Side-chain replacements in a nanobody modelled against a bacterial PqqD family protein

Target, a bacterial PqqD family protein: MSDNESGTPRAKWSRSQRFRLTPAGRDAGNSYRQDIVASRAEAGRKSFDEARGAWAARLALEPTDGLYLGELLEAPRTIQEIVAALDGCGPQRSDVRPAIERLVHVRMMELVEPPPAPPAPRWRW

Starting nanobody (the binder), numbered sequentially along the chain: QVQLQESGGGLVQPGGSLRLSCAASGRISGLNRMSWFRQAPGKEREFVATATSSGNKTFYADSVQGRFTVSRDNAKNTVYLQMNSLKPEDTAVYYCAIKDLEYRFIGYSYWGQGTQVTVSS

Folding the sequences together gives this model.
């Protein structure tokens, strides 16, 4: 098992680390919500599944990503807050962190107040 | 469709307590989530607490854990926020929100108009 990210020194995300939507992520989350509302007007769970799949394909995202984006439309949140918000809605707890990492990587989400930079070594001659 | 009425805000000294209420009228699905958010002037809105449909699962932002308690009365479609050991940093407009999660995560967030909480000596 390798969680090491080669080539990029990254501070580990603390439990208190919050995430927010980028402008692209906010647009994606709003479009997901709009598409779901439209699918309810047409009826049926087949229509919902189709709308979610088309949304995901159009944006090159996973269908479940709409849930994660939707949680952040209202406020920045920590991973634990997202896990709690989606309990019973499909995603398992172990799915959430990898999805958030992917959504940060594709610039749909970003850190709120990036982690502090490590202290630089100091020495004087 | 769903309307939210918040109450219980006010001015309180540090260390004091307040209890907020938010009554929902209208139809909500059996799968829903009631939450509290807050927003101080010049800051982003932040999550405070949430309770699931059963009320048996609750979750809190780290900044309020141990001081605030969320609960709900499903017979009255009402969510409460008991706020103890209040600090000046808790000063904000507090909003309740309901997300309807029926139909595989279809959710509408309905918001109250907010109630002001001011913690100052």
């Amino acid at each position: 098992m390798s969680d090491n990210e080669s080539g990029t020194p990254r501070a580990k995300w603390s439990r208190s680390q919050r995430f927010r939507l980028t402008p692209a992520g906010r647009d994606a989350g709003n479009s997901y919500r709009q598409d779901i509302v439209a699918s309810r007007a047409e009826a049926g769970r087949k229509s919902f599944d189709e709308a979610r799949g088309a949304w995901a394909a159009r944006l090159a995202l996973e269908p479940t990503d709409g849930l994660y984006l939707g949680e952040l439309l209202e406020a920045p949140r920590t991973i634990q807050e997202i896990v709690a918000a989606l309990d019973g809605c499909g995603p398992q707890r172990s799915d959430v962190r990898p999805a958030i990492e992917r959504l940060v990587h594709v610039r749909m989400m970003e850190l709120v107040e990036p982690p502090p930079a490590p202290p630089a070594p100091r020495w004087r001659w | 469709q769903v309307q939210l009425q918040e109450s219980g805000g006010g001015l309180v000294q540090p260390g004091g307590s307040l209890r907020l209420s938010c009554a929902a009228s209208g139809r909500i699905s059996g799968l829903n989530r009631m939450s509290w958010f807050r927003q101080a002037p010049g800051k982003e809105r932040e999550f405070v607490a949430t309770a699931t449909s059963s009320g048996n699962k609750t979750f809190y932002a780290d900044s309020v854990q141990g001081r605030f308690t969320v609960s709900r009365d499903n017979a009255k479609n009402t969510v409460y926020l008991q706020m103890n050991s209040l600090k000046p940093e808790d000063t904000a407009v507090y909003y309740c929100a309901i997300k309807d999660l029926e139909y595989r995560f279809i959710g509408y967030s309905y918001w109250g108009q907010g109630t002001q909480v001011t913690v100052s000596s």

Every reported effect rests on a predicted interface, so structures and outcomes alike are computed rather than measured.

(1) T52R/L101S/Y103L was made in the starting design. Binder T52, in CDR2, had no stable contact, while L101 and Y103, in CDR3, rested against target C89 and R40, respectively. The variant was a better predicted binder and became the parent, the best design so far. R52 formed a salt bridge with target D87, S101 made no lasting contact, and L103 only grazed target I36 and V37. The new charge pair was a plausible source of the gain, although no replacement was tested alone.

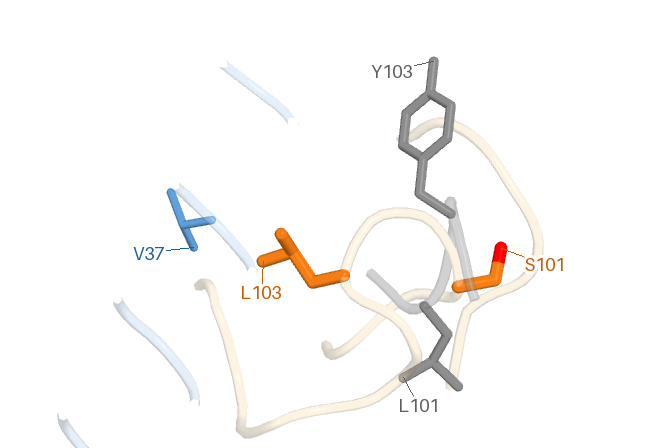
Y103L and L101S near target V37, with the old binder overlaid on the new pose, old side chains in gray, new ones in orange and target residues in blue. The close-ups each come from a single predicted structure, whose polar contacts are dashed; a bond that most other predictions lack is treated as absent in the text.

(2) R33Y/F59D/F105L altered each CDR. Binder R33, in CDR1, had hydrogen-bonded to the backbone of target A85 and D87; F59, in CDR2, had lain against target Q80, E81 and A84; and F105, in CDR3, had touched target C89. The variant was strongly disfavored by the calculation and was discarded. It could not be placed reliably on the target. An aspartate facing target E81 may have been repelled, but the individual effects were unresolved.

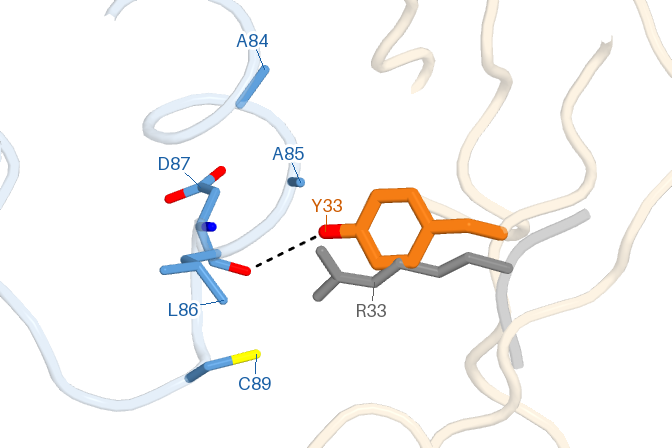
R33Y with target A84, A85, L86, D87 and C89.

(3) I106L changed the branching of a CDR3 side chain that packed against target Y32 and R33. Predicted binding was essentially unchanged, and the parent was retained. The binder shifted, and L106 met I36 and V37 farther along the same target helix. Either aliphatic residue apparently suited this surface.

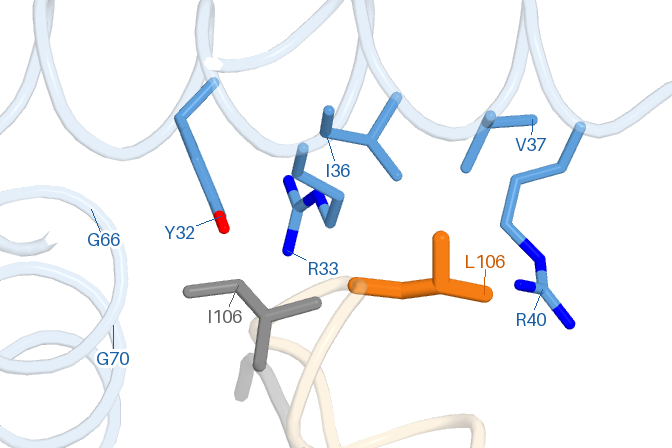
I106L with target Y32, R33, I36, V37 and R40.

(4) R33Y/K99L/L103D replaced binder R33, the hydrogen-bond donor to the target backbone at A85 and D87; K99, the CDR3 salt-bridge partner of target E71; and L103, which brushed target I36 and V37. The predicted effect was strongly negative, and the variant was dropped. No dependable binding mode emerged. Removing positive charges while adding a negative one probably suited the acidic patch of the target poorly.

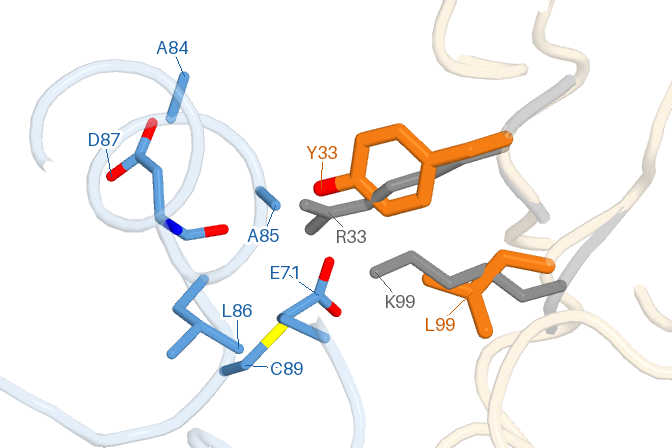
R33Y and K99L, overlaid on the parent's pose, with target E71, A85 and D87.

(5) K99L/R104E/F105Y lay entirely within CDR3, where K99 had paired with target E71, R104 had rested on target F48, and F105 had touched target C89. The set was predicted to impair binding severely and was not kept. In a shifted pose, L99 had no stable partner, E104 still met F48, and Y105 skimmed target L67 and E71. Binder R52 also lost its salt bridge to target D87. Weakened charge pairing was a likely contributor.

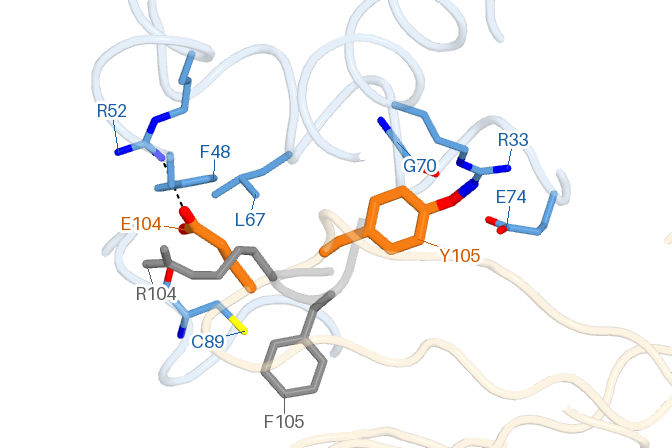
F105Y and R104E with target F48, L67 and C89.

(6) K99W/L103V exchanged the binder lysine paired with target E71 for a bulky aromatic residue and shortened the leucine bordering target I36 and V37. This was a much poorer predicted binder, so the parent stood. The model found no convincing pose. Tryptophan could not reproduce the salt bridge, which seemed a likelier cause than trimming a marginal leucine.

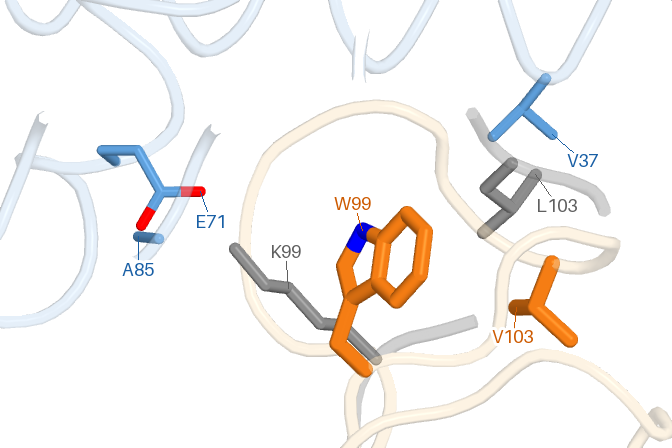
K99W and L103V, overlaid on the parent's pose, with target V37, E71 and A85.

(7) F59K put a flexible, charged side chain in place of the binder ring lying across target Q80, E81 and A84. It was predicted to weaken binding greatly and was rejected. No reliable complex was obtained, even though target E81 offered an opposite charge. Together with variant 2, this suggested that the helix face called for nonpolar packing rather than a charge of either sign.

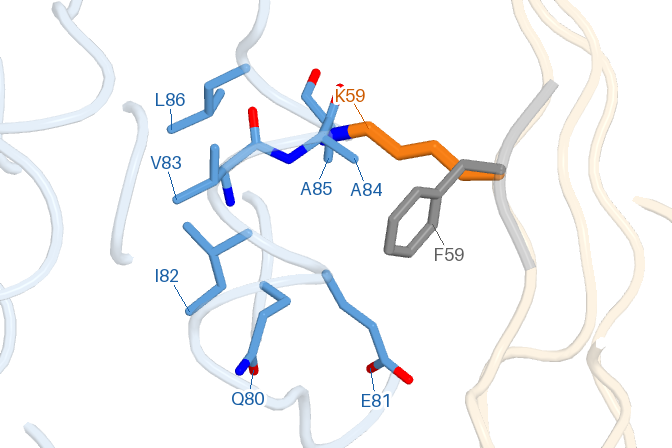
F59K, overlaid on the parent's pose, with target Q80, E81, A84 and A85.

(8) R33K/R104M/I106F changed binder R33, which bonded to the backbone of target A85 and D87; R104, which lay on target F48; and I106, which met target Y32 and R33. The calculation strongly disfavored the combination, and it was set aside. The binder's placement became uncertain. Lysine lacks the branched hydrogen-bonding group of arginine, and phenylalanine may have crowded the target helix, but neither explanation was isolated.

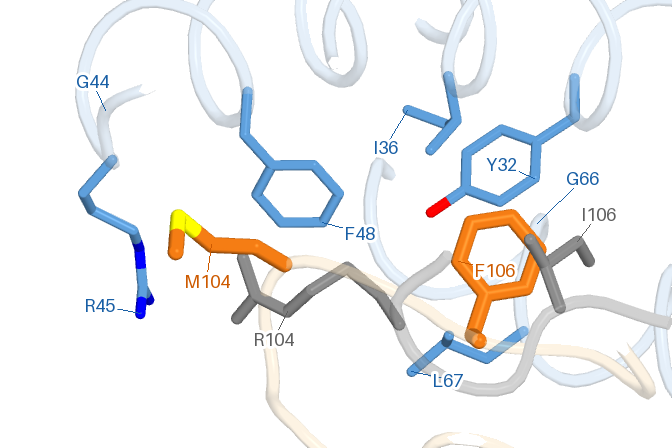
I106F and R104M with target Y32, I36, F48 and L67.

(9) L31F/R52V enlarged a CDR1 residue with no persistent contact and replaced the binder arginine paired with target D87. The predicted effect was large and negative, and neither replacement was kept. F31 and V52 both lacked stable partners, and binder F59 lost its packing on target Q80 and E81. The result was consistent with a useful role for the salt bridge introduced in variant 1.

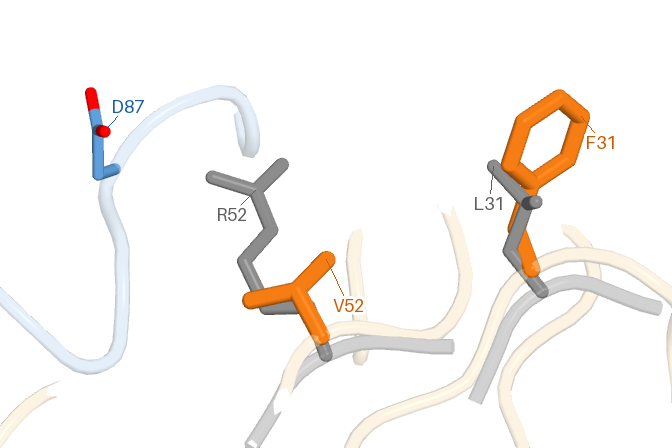
R52V and L31F with target D87.

(10) R33Y was tested alone, at the binder position that hydrogen-bonded to the backbone of target A85 and D87. It was predicted to impair binding markedly and was not adopted. Y33 packed on A85 and kept a hydrogen bond to the D87 backbone, while the salt bridge between binder D62 and target R15 disappeared. In this parent, arginine may have better complemented the backbone carbonyls at the end of the target helix.

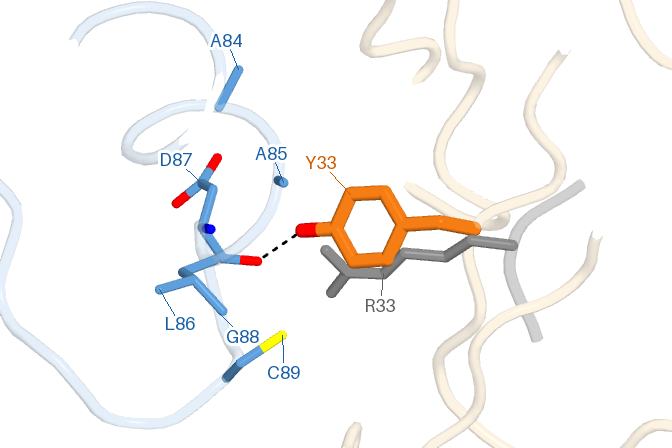
R33Y with target A84, A85, L86 and D87.

(11) S54D/Y108M altered a CDR2 serine without lasting contacts and a CDR3 tyrosine that packed on target E74. The pair was predicted to improve binding, and the variant became the parent. D54 made no stable contact, and M108 lightly touched target R33. The pose shifted, so that binder R33 paired with target E71, although it also approached the like-charged target R77. The contacts did not clearly explain the gain.

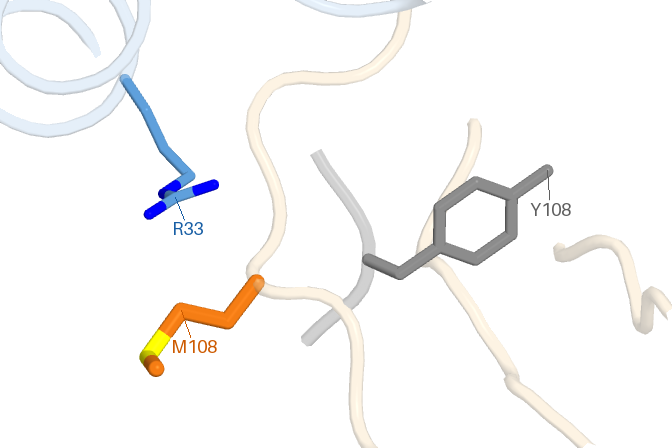
Y108M near target R33, with the old binder overlaid on the new pose.

(12) R52T/L103Y/R104Q restored the starting residues at binder positions 52 and 103 and neutralized position 104. In the parent, R52 hydrogen-bonded to the backbone of target D87, L103 met target R40, and R104 lay against target L67 and C89. The variant was a poorer predicted binder and was discarded. T52 had no steady contact, Y103 grazed target R45, and Q104 hydrogen-bonded to target R52. As in variant 9, a short residue at binder position 52 apparently could not reach D87.

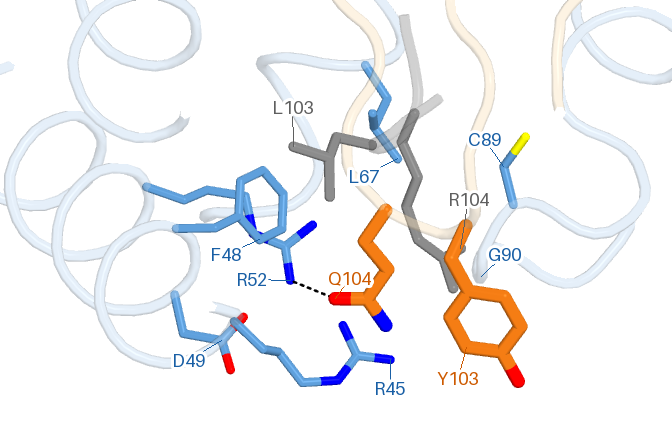
R104Q and L103Y with target R45, R52, L67 and C89.

(13) K99H/L103V/F105V acted on CDR3, where K99 now only brushed target G70, E71 and E74, L103 met target R40, and F105 packed on target L86. The calculation disfavored the set, and the parent was kept. H99 settled against E74, V103 moved to target C89, and V105 took over the R40 contact. The smaller side chains may have filled the surface less well, and largely neutral histidine would offer little attraction to the glutamates.

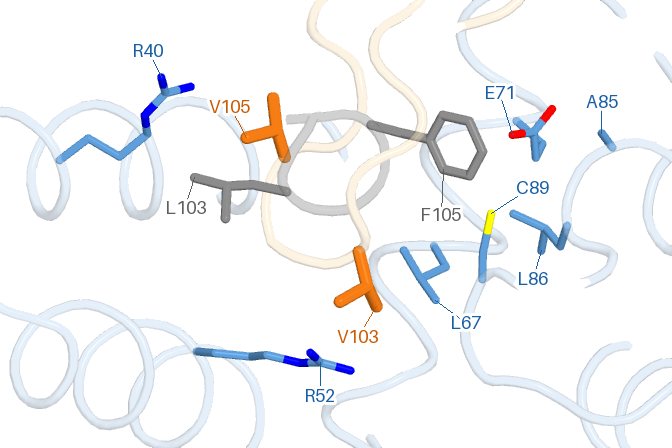
F105V and L103V with target R40, L86 and C89.

(14) R33Y/F59L replaced binder R33, now paired with target E71 and near target R77, and binder F59, which lay on target A84 and A85. The predicted effect was neutral, and the parent remained in place. In a shifted pose, Y33 packed against and hydrogen-bonded to target D87, L59 covered target Q80 and E81, and binder R52 regained its salt bridge to D87. Leucine plausibly preserved the nonpolar character of position 59. The contrast with variant 10 suggested that the cost of R33Y depended on the surrounding sequence and pose.

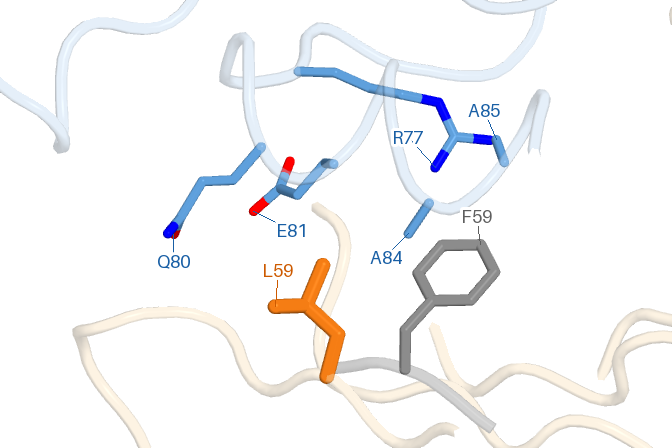
F59L with target Q80, E81, A84 and A85.

(15) R104M removed the charge from a CDR3 side chain resting against target L67 and C89. It was predicted to strengthen binding and was carried forward in a new parent. M104 packed on C89, and the pose shifted, with binder R33 leaving target E71 and R77 to bond again with the backbone of target D87. A flexible nonpolar chain probably suited this site better than a charged or polar one. The loss in variant 8, which also contained R104M, thus likely reflected its other replacements or its different parent.

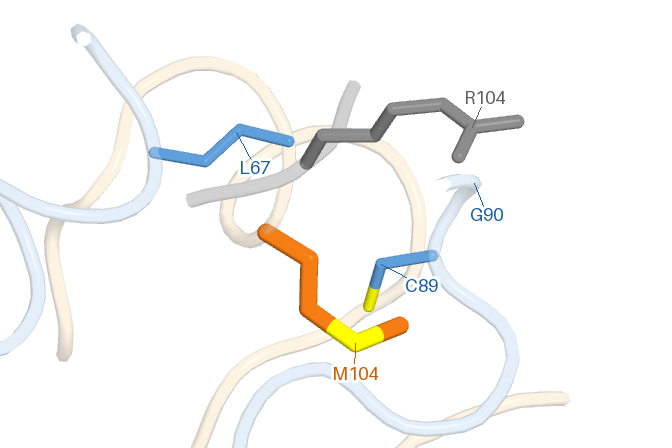
R104M with target L67, C89 and G90.

(16) N56G/M108Y removed a CDR2 side chain with no stable contact and restored tyrosine where binder M108 now packed on target R33. The predicted effect was negative, and the variant was not kept. G56 remained without a partner, Y108 returned to target E74, and binder K99 lost its salt bridge to that glutamate. Read with variant 11, this pointed to a preference for methionine at position 108, although a CDR2 replacement accompanied both tests.

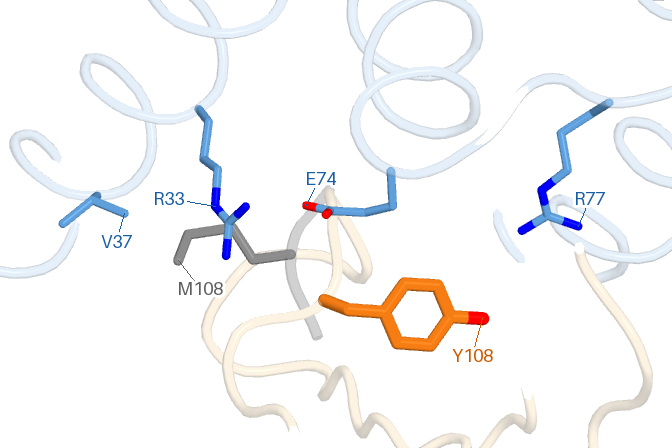
M108Y with target R33, V37, E74 and R77.

(17) G107F added a large ring to a CDR3 glycine whose backbone hydrogen-bonded to target R33. The variant was a far poorer predicted binder and was rejected. F107 made only slight contact with that arginine, binder I106 lost its packing on it, and the backbone of binder F105 lost its hydrogen bond to target Y32. Glycine probably allowed the loop to lie close to the helix.

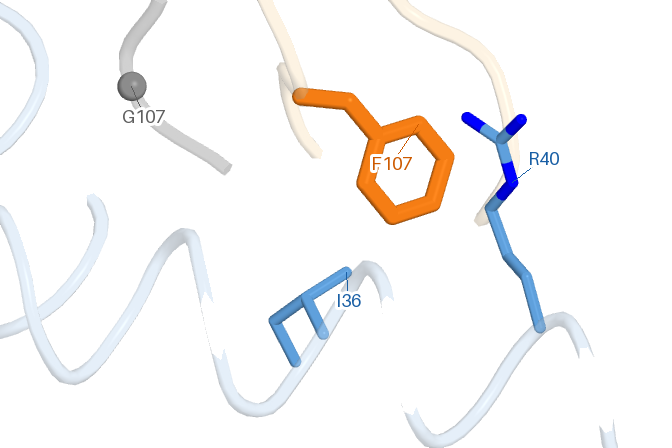
G107F near target I36 and R40, with the old binder overlaid on the new pose.

The best design overall was variant 15, which carried T52R/S54D/L101S/Y103L/R104M/Y108M. It was a far better predicted binder than the starting nanobody, and its interface was modelled with confidence.

Final sequence: QVQLQESGGGLVQPGGSLRLSCAASGRISGLNRMSWFRQAPGKEREFVATARSDGNKTFYADSVQGRFTVSRDNAKNTVYLQMNSLKPEDTAVYYCAIKDSELMFIGMSYWGQGTQVTVSS

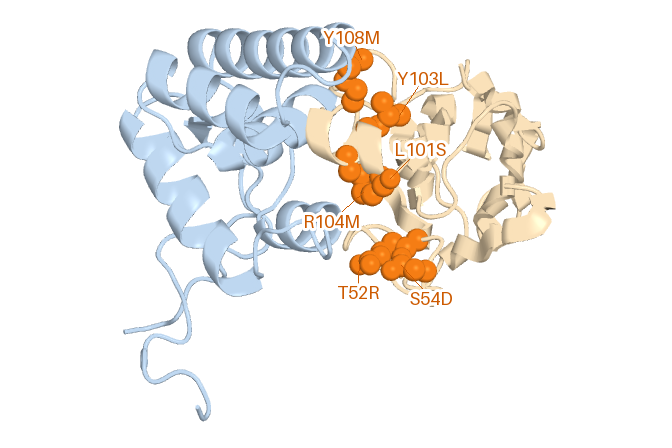
The final complex, with the target in pale blue, the binder in pale orange and side chains that differ from the start as orange spheres.

The predictions favored long, positively charged binder side chains facing the target's acidic groups and backbone carbonyls: R52 at target D87, K99 at target E71 and E74, and R33 at the backbone of target A85 and D87. Every variant that replaced binder R52 or K99 lost predicted strength, although always with other changes present. Tyrosine at binder position 33 was tolerated only in a later parent, alongside F59L.

Nonpolar side chains were favored elsewhere: phenylalanine, or possibly leucine, at binder position 59 against target Q80, E81 and A84; methionine at 104 against target C89; isoleucine or leucine at 106 along the target helix from R33 to R40; and probably methionine at 108 against target R33. Binder E102 paired with target R40. The framework, never varied, completed the modelled interface, with binder F37, R45, F47 and W111 meeting target E74, A75, R77 and E81, and binder E44 and D62 pairing with target R20 and R15. The calculations argued against a charge at binder position 59, a short side chain at 52, loss of the positive charge at 99, and bulk in place of G107.